# Side-chain swaps in a minibinder against an antitoxin

The target was an antitoxin, and the sequence used may represent just one domain of it.

Target sequence: MTIDWGHLKTPEELLEEKRQLVRQQRREAYGVESLPLYMEAQYEAAKTGQPADLTEWVAKVDEIVARYPMP

The binder was a 91-residue miniprotein.

Starting design: LIRRIIRWLRRLARRNKELYDSADEDELSIYEAAGYYGNYYFAMAVVERLEAGNTDGIAGIIEIIYRNNAKILRKHPDLFREYLEIKRGLQ

The predicted pose of the binder on its target:
Amino acid sequence: MTIDWGHLKTPEELLEEKRQLVRQQRREAYGVESLPLYMEAQYEAAKTGQPADLTEWVAKVDEIVARYPMP
Amino acid sequence: LIRRIIRWLRRLARRNKELYDSADEDELSIYEAAGYYGNYYFAMAVVERLEAGNTDGIAGIIEIIYRNNAKILRKHPDLFREYLEIKRGLQ
């Protein structure tokens, strides 16, 4: 057996790596997909003096979370 | 007044970034984490506009930023005090 057990990752370490990858994928999607919706909503709110309508932003965040589920 | 607003916005942006960077996403709701990210970029976008000389709608923008950062302002009396001074100067 030539496997170096000191370099093998535990199941817990492998799971955490997968979770970190999901976090990074979500953050990237937030920046590209949901942030423009947030900015539009807040700028419109500033123009009208009304609370921001974040409906589209919430829907996009839900979509991103569903696309990249946490293992 | 404008320099005061810019300094206040940069300080708020920094607090939002710190909350986003230091928070374990498992401990914050998904919407809280994404919200700190959005607040940071919105404040910095307003700084950019002000540095370019655009003050259009600034009073309304400041009110929205106040509302979005209420928790931070409650925990940082110095930042809330600056908001009150900025609001007074805009009247």
């Amino acid at each position: 057996m030539t496997i170096d057990w000191g370099h093998l990752k535990t199941p817990e370490e492998l799971l955490e790596e997968k979770r970190q990858l999901v976090r990074q994928q979500r953050r990237e999607a937030y920046g590209v997909e949901s942030l423009p919706l947030y900015m539009e909503a807040q700028y419109e709110a500033a123009k009208t003096g009304q609370p921001a309508d974040l409906t589209e932003w919430v829907a996009k965040v839900d979509e991103i979370v569903a696309r990249y589920p946490m293992p | 007044l404008i320099r005061r607003i810019i300094r206040w916005l940069r300080r708020l942006a920094r607090r939002n970034k710190e909350l986003y960077d230091s928070a374990d996403e498992d401990e914050l709701s998904i919407y809280e984490a994404a919200g700190y990210y959005g607040n940071y970029y919105f404040a910095m976008a307003v700084v950019e506009r002000l540095e370019a000389g655009n003050t259009d709608g600034i009073a309304g923008i400041i009110e929205i930023i106040y509302r979005n950062n209420a928790k931070i302002l409650r925990k940082h009396p110095d930042l809330f005090r600056e908001y009150l001074e900025i609001k007074r100067g805009l009247q």

The site lay mostly on the target's helices. It included a basic patch (Arg19, Arg23, Arg26 and Arg27), a largely nonpolar surface (Tyr30, Leu35, Trp57, Val61 and Val65) and a mixed stretch from Tyr38 to Ala46. The binder's second helix made most of the starting contacts, with help from the first and third.

All structures and binding changes described here were predicted by computation, and none was observed experimentally. Each candidate carried one swap in the binder and was compared with the running best, initially the starting design.

## 1. p.Ile30Pro

Binder Ile30, early in the second helix, rested against target Val65. When p.Ile30Pro was introduced into the running best, predicted binding to the target improved, and the swap was carried forward.

Proline touched the same valine, so the contacts alone did not explain the gain. Its ring restricts the backbone and is often tolerated near the start of a helix, where it may have steadied the binding shape.

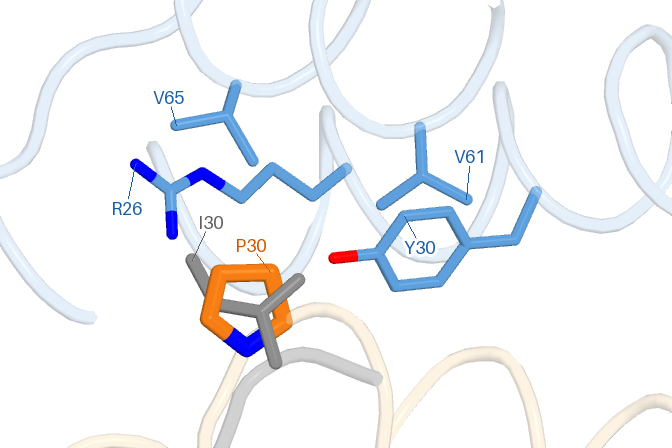
The p.Ile30Pro swap with target Arg26, Tyr30, Val61 and Val65; in close-ups, the old side chain is gray, the new one orange and target residues blue. In every panel, a dashed line is a polar contact in that particular model; the text counts only contacts that most of the models share.

## 2. p.Asn68Phe

Binder Asn68, in the third helix, formed a hydrogen bond with target Gln42. Provided p.Asn68Phe was present, the binder's hold on the target was expected to loosen, so asparagine stayed.

Phenylalanine lay against target Tyr38, Met39 and Gln42, but the hydrogen bond disappeared and the binder shifted. Despite some gains elsewhere, binder Asn39 lost its bond to target Tyr38, and binder Phe42 left target Gln42 and Tyr43. Accommodating the ring probably disrupted its neighbors.

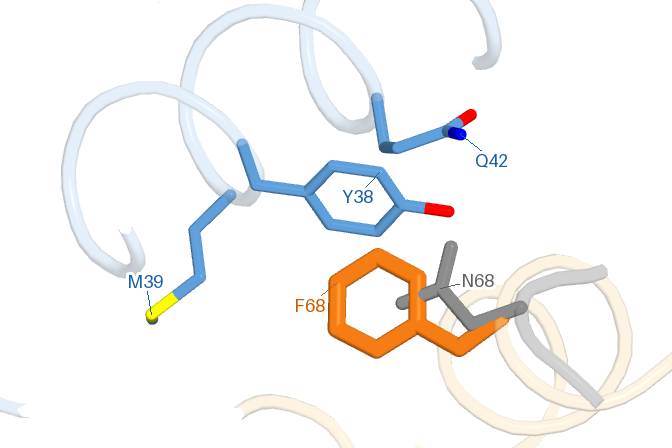
The p.Asn68Phe swap with target Tyr38, Met39 and Gln42, the old binder superimposed on the new pose.

## 3. p.Asp24Glu

Binder Asp24, in the loop after the first helix, made a salt bridge with target Arg23. Taken on its own, p.Asp24Glu appeared binding-neutral in the prediction and was not kept.

The longer glutamate retained the charge but found no lasting partner on the target. The original bridge may have contributed little, as is common for charge pairs exposed to water.

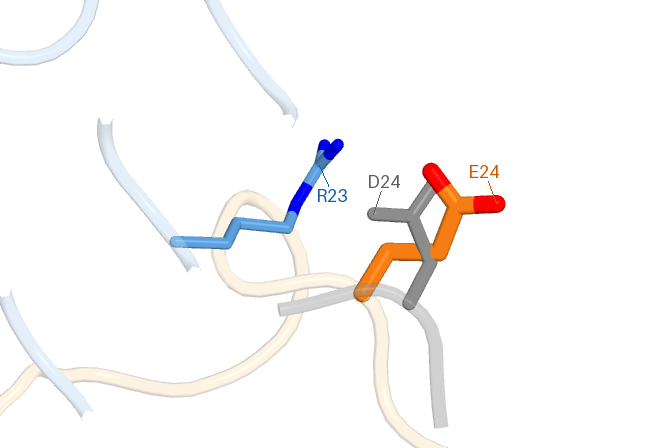
The p.Asp24Glu swap with target Arg23.

## 4. p.Ala34Ser

Binder Ala34, in the second helix, nestled against target Tyr30 and Trp57. The p.Ala34Ser variant's modelled affinity probably sank below that of the running best, and the candidate was dropped.

Serine kept those contacts and added hydrogen bonds to the target's Ser34 and Trp57. A hydroxyl must shed water to enter a largely nonpolar space, and the new bonds may not have repaid that cost.

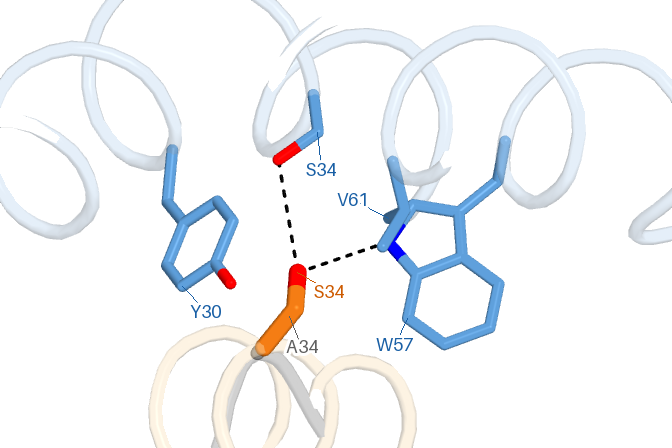
The binder's p.Ala34Ser swap with target Tyr30, Ser34, Trp57 and Val61.

## 5. p.Ile64Thr

Binder Ile64, in the third helix, touched target Gln42, Ala45 and Ala46. The bottom line on p.Ile64Thr was improved predicted binding, and it joined Pro30 in the running best.

Threonine gave up target Ala45 but stayed against Gln42 and Ala46, and it formed a hydrogen bond to the Ala46 backbone. It probably suited this partly polar spot by offering a methyl group for packing alongside a well-placed hydroxyl.

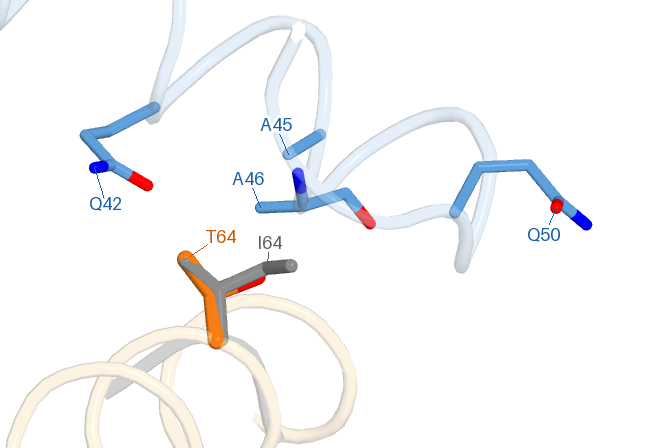
The p.Ile64Thr swap with target Gln42, Ala45, Ala46 and Gln50.

## 6. p.Ala34Ile

In the updated running best, binder Ala34 contacted target Tyr30, Trp57 and Val61. Once p.Ala34Ile was in place, the binder was predicted to bind the target much as before, so alanine remained.

Isoleucine reached the same partners. Together with the serine result, this suggested that nonpolar character mattered more than size at this position.

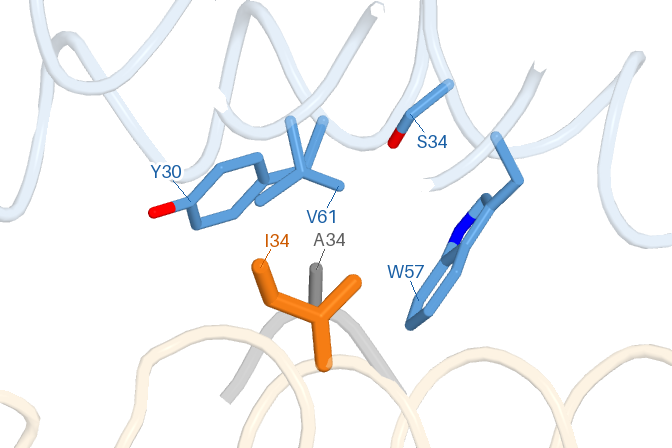
The binder's p.Ala34Ile swap with target Tyr30, Ser34, Trp57 and Val61.

## 7. p.Pro30Leu

Binder Pro30 sat against target Val65. When p.Pro30Leu was introduced into the running best, computed binding declined, and proline was retained.

Leucine also met target Val65, just as isoleucine had. Since both larger side chains ranked below proline with the same partner, proline's compact shape or backbone restraint seemed the likelier source of its advantage.

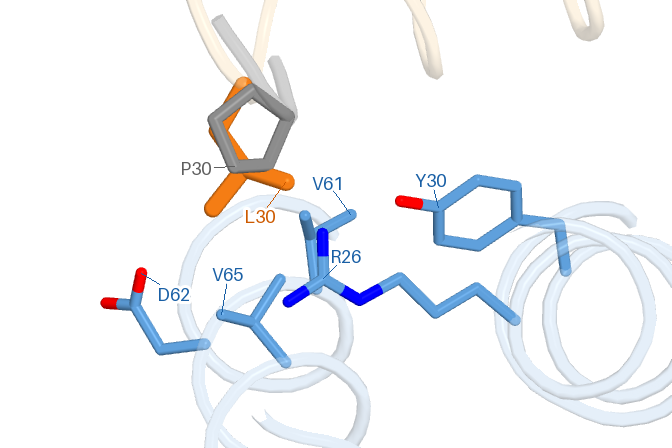
The p.Pro30Leu swap with target Arg26, Tyr30, Val61, Asp62 and Val65.

## 8. p.Glu25Asp

Binder Glu25, in the loop, lay along target Arg23 and formed a salt bridge with it. Provided p.Glu25Asp was present, the binder's grip was expected to hold steady, and the running best stood.

Aspartate preserved both interactions. The arginine could apparently pair with an acidic side chain of either length.

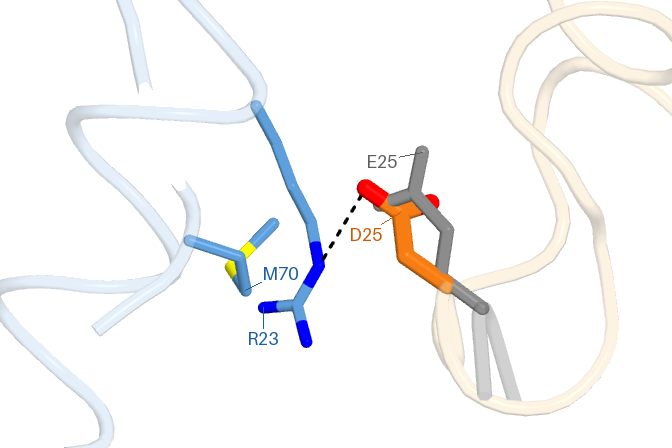
The p.Glu25Asp swap with target Arg23 and Met70.

## 9. p.Ala33Ile

Binder Ala33, in the second helix, only grazed target Tyr30. Taken on its own, p.Ala33Ile appeared to favor binding strongly in the prediction, and it was carried forward with Pro30 and Thr64.

Isoleucine itself merely brushed target Arg27 and Tyr30. Elsewhere, the backbones of binder Tyr20 and Asp21 gained hydrogen bonds to target Arg27 and Arg23, respectively, and binder Glu25 reached target Met70, although binder Tyr37 left target Tyr30. The large gain may have been indirect, with the added bulk settling the first helix and loop against the basic patch.

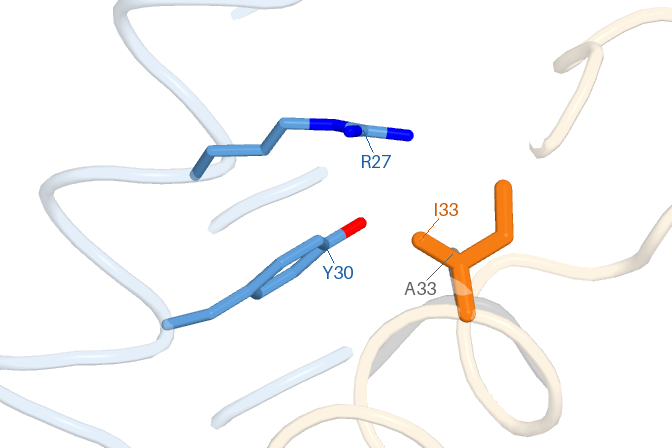
The p.Ala33Ile swap with target Arg27 and Tyr30.

## 10. p.Tyr20Gln

Binder Tyr20, in the first helix, leaned on target Arg27 and hydrogen-bonded to it through the backbone. The p.Tyr20Gln variant's predicted affinity probably fell below that of the running best, so tyrosine stayed.

Glutamine scarcely reached the arginine. Binder Asp21 also lost its bond to target Arg23, and binder Tyr41 parted from target Met39. The aromatic ring likely gave the arginine a broad resting surface that a flexible amide could not supply.

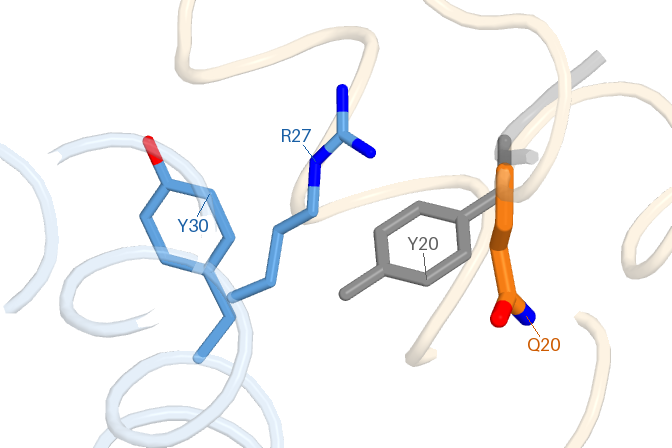
The p.Tyr20Gln swap with target Arg27 and Tyr30.

## 11. p.Ile33Lys

Binder Ile33 made glancing contact with target Arg27 and Tyr30. The bottom line on p.Ile33Lys was poorer computed binding, and the swap was set aside.

Lysine only skimmed target Tyr30. Binder Tyr37 regained that residue, but the backbone bonds from binder Tyr20 and Asp21 vanished, as did a salt bridge between binder Glu25 and target Arg27. Like alanine, lysine seemed unable to support this network, and its positive charge may also have repelled the arginines.

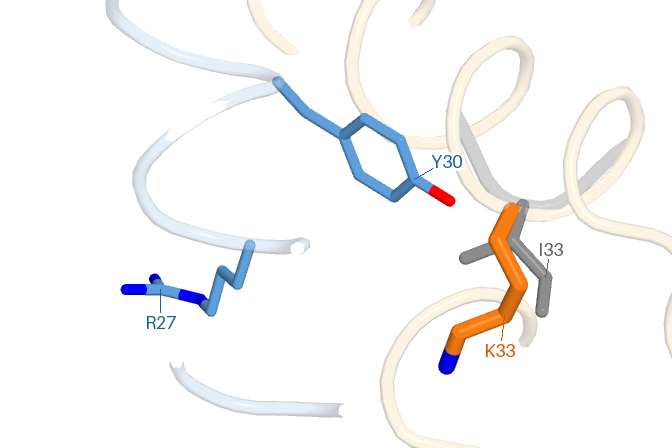
The p.Ile33Lys swap with target Arg27 and Tyr30.

## 12. p.Gly38Tyr

Binder Gly38, in the second helix, lay just within reach of target Leu35 and Tyr38. Once p.Gly38Tyr was in place, the binder was predicted to bind far more loosely, and glycine was kept.

The new ring pressed against target Tyr30, Ser34, Leu35, Tyr38 and Trp57, with hydrogen bonds to target Ser34 and the Tyr30 backbone. However, binder Ala34 lost target Trp57, and binder Tyr37 lost target Gly31 and Leu35. The ring probably wedged apart helices that glycine had allowed to sit close together.

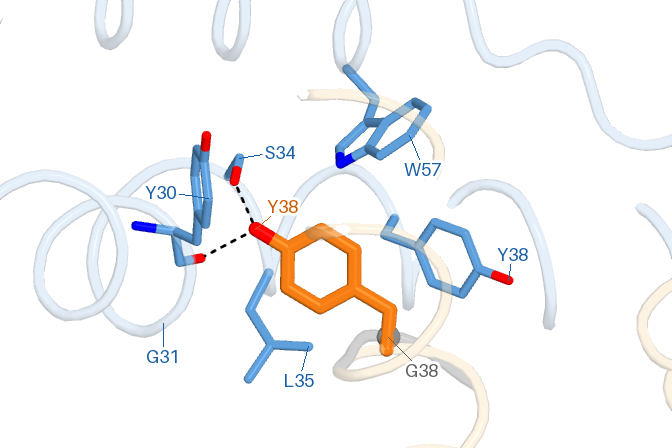
The binder's p.Gly38Tyr swap with target Tyr30, Gly31, Ser34, Leu35, Tyr38 and Trp57.

## 13. p.Ala23Tyr

Binder Ala23, in the loop, had only faint contact with target Arg23 and Arg27. When p.Ala23Tyr was introduced into the running best, modelled binding declined, and the candidate was dropped.

Tyrosine settled against target Arg23, but binder Glu25 lost its bridge to target Arg27, and binder Tyr41 lost target Met39. The bulky ring may have disturbed the loop's fit.

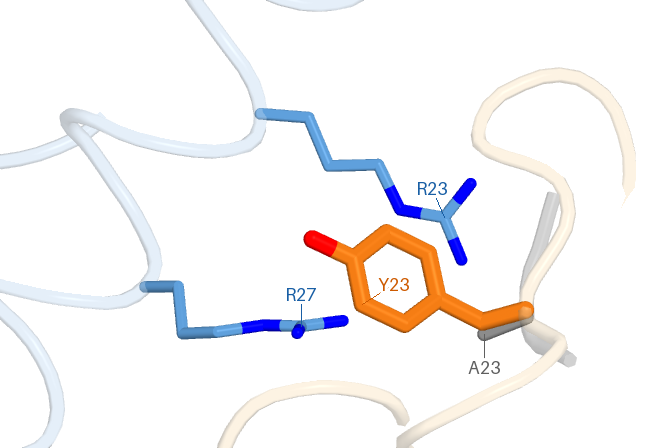
The binder's p.Ala23Tyr swap with target Arg23 and Arg27.

## 14. p.Asn68Gln

Binder Asn68 still made its hydrogen bond to target Gln42. Provided p.Asn68Gln was present, the binder's hold was expected to stay about the same, so the swap was not taken up.

Glutamine kept the bond and added packing against the same residue. Hydrogen bonds appeared from the binder's Ala23 backbone to target Arg27 and from binder Arg67 to the target's Gly49 backbone, while binder Ile61 lost target Ala46. Either amide seemed to serve where phenylalanine had not.

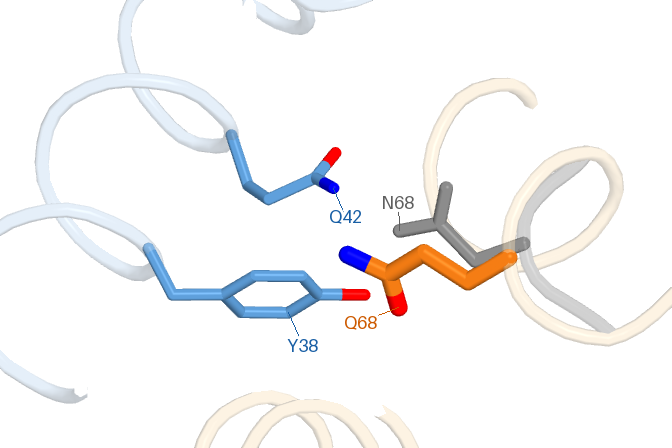
The p.Asn68Gln swap with target Tyr38 and Gln42.

## 15. p.Ala23Pro

Binder Ala23 sat at the fringe of target Arg23 and Arg27. Taken on its own, p.Ala23Pro appeared to disfavor binding in the prediction, and alanine stayed.

Proline made no consistent target contact. Binder Asp21 lost its backbone bond to target Arg23, binder Asp26 its salt bridge to target Arg19, and binder Tyr41 its contact with target Met39. Given the tyrosine result, the loop probably tolerated neither bulk nor a constrained backbone here.

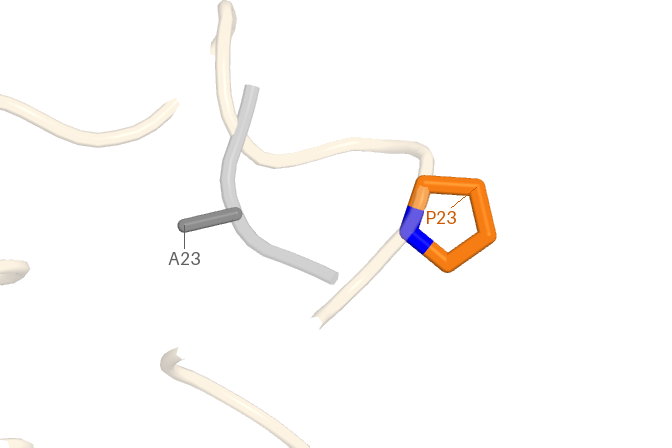
The p.Ala23Pro swap, with the old binder superimposed on the new pose and no target residue near enough to draw.

## 16. p.Phe42Tyr

Binder Phe42, in the second helix, lay across target Met39, Gln42 and Tyr43. The p.Phe42Tyr variant's computed affinity probably stayed level with that of the running best, and phenylalanine remained.

Tyrosine kept the same partners. The binder's Ala23 backbone gained a hydrogen bond to target Arg27, while binder Thr64 lost its packing against target Ala46. The shared ring likely did the work, with no net benefit from the hydroxyl.

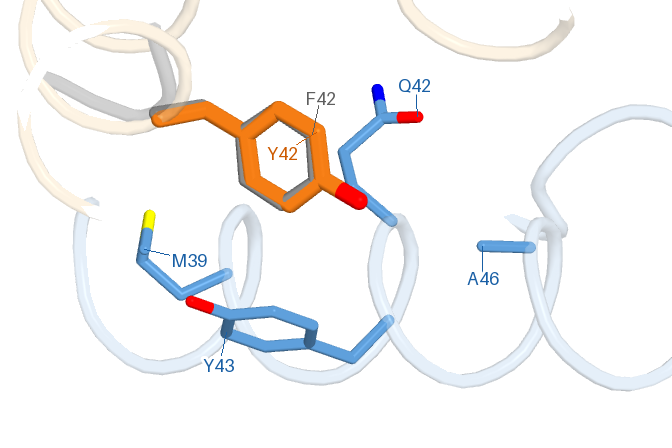
The binder's p.Phe42Tyr swap with target Met39, Gln42, Tyr43 and Ala46.

## The final design and what the target favored

The best design overall combined p.Ile30Pro, p.Ala33Ile and p.Ile64Thr. Its predicted binding ranked far above that of the start, and its interface was modelled with confidence.

Final design: LIRRIIRWLRRLARRNKELYDSADEDELSPYEIAGYYGNYYFAMAVVERLEAGNTDGIAGIIETIYRNNAKILRKHPDLFREYLEIKRGLQ

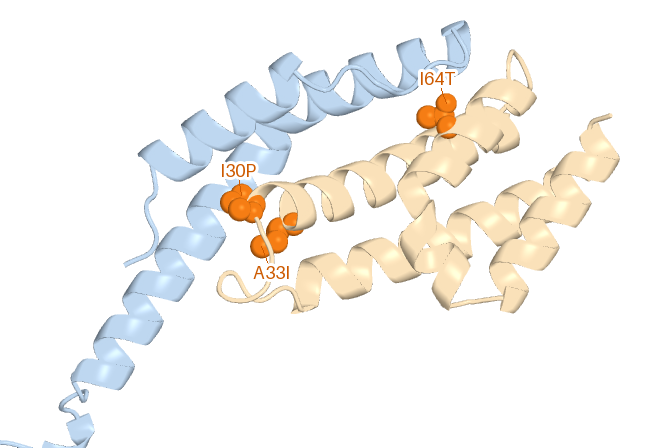
The whole final complex, with the target pale blue, the binder pale orange and side chains that differ from the start as orange spheres.

The binder's second helix carried much of the modelled interface. Its Tyr31 lay against target Trp57, Val58, Val61 and Asp62, and its Tyr37 and Tyr41 met target Leu35, although these tyrosines were never varied. Along this helix, the predictions favored proline at 30, isoleucine at 33, a nonpolar residue at 34 and glycine at 38, and they accepted phenylalanine or tyrosine at 42.

Facing the target's arginines, they favored tyrosine at binder position 20 and alanine at 23, with either acid serving at 25. Near target Gln42 and Ala46, they favored threonine at binder position 64 and an amide at 68.

The choices to avoid, according to the predictions, were large rings at binder positions 23, 68 and especially 38, along with glutamine at 20, proline at 23, larger aliphatic side chains at 30, lysine at 33 and serine at 34. Several of these added contacts of their own yet ranked lower, so a swap was best judged by its effect on the whole interface.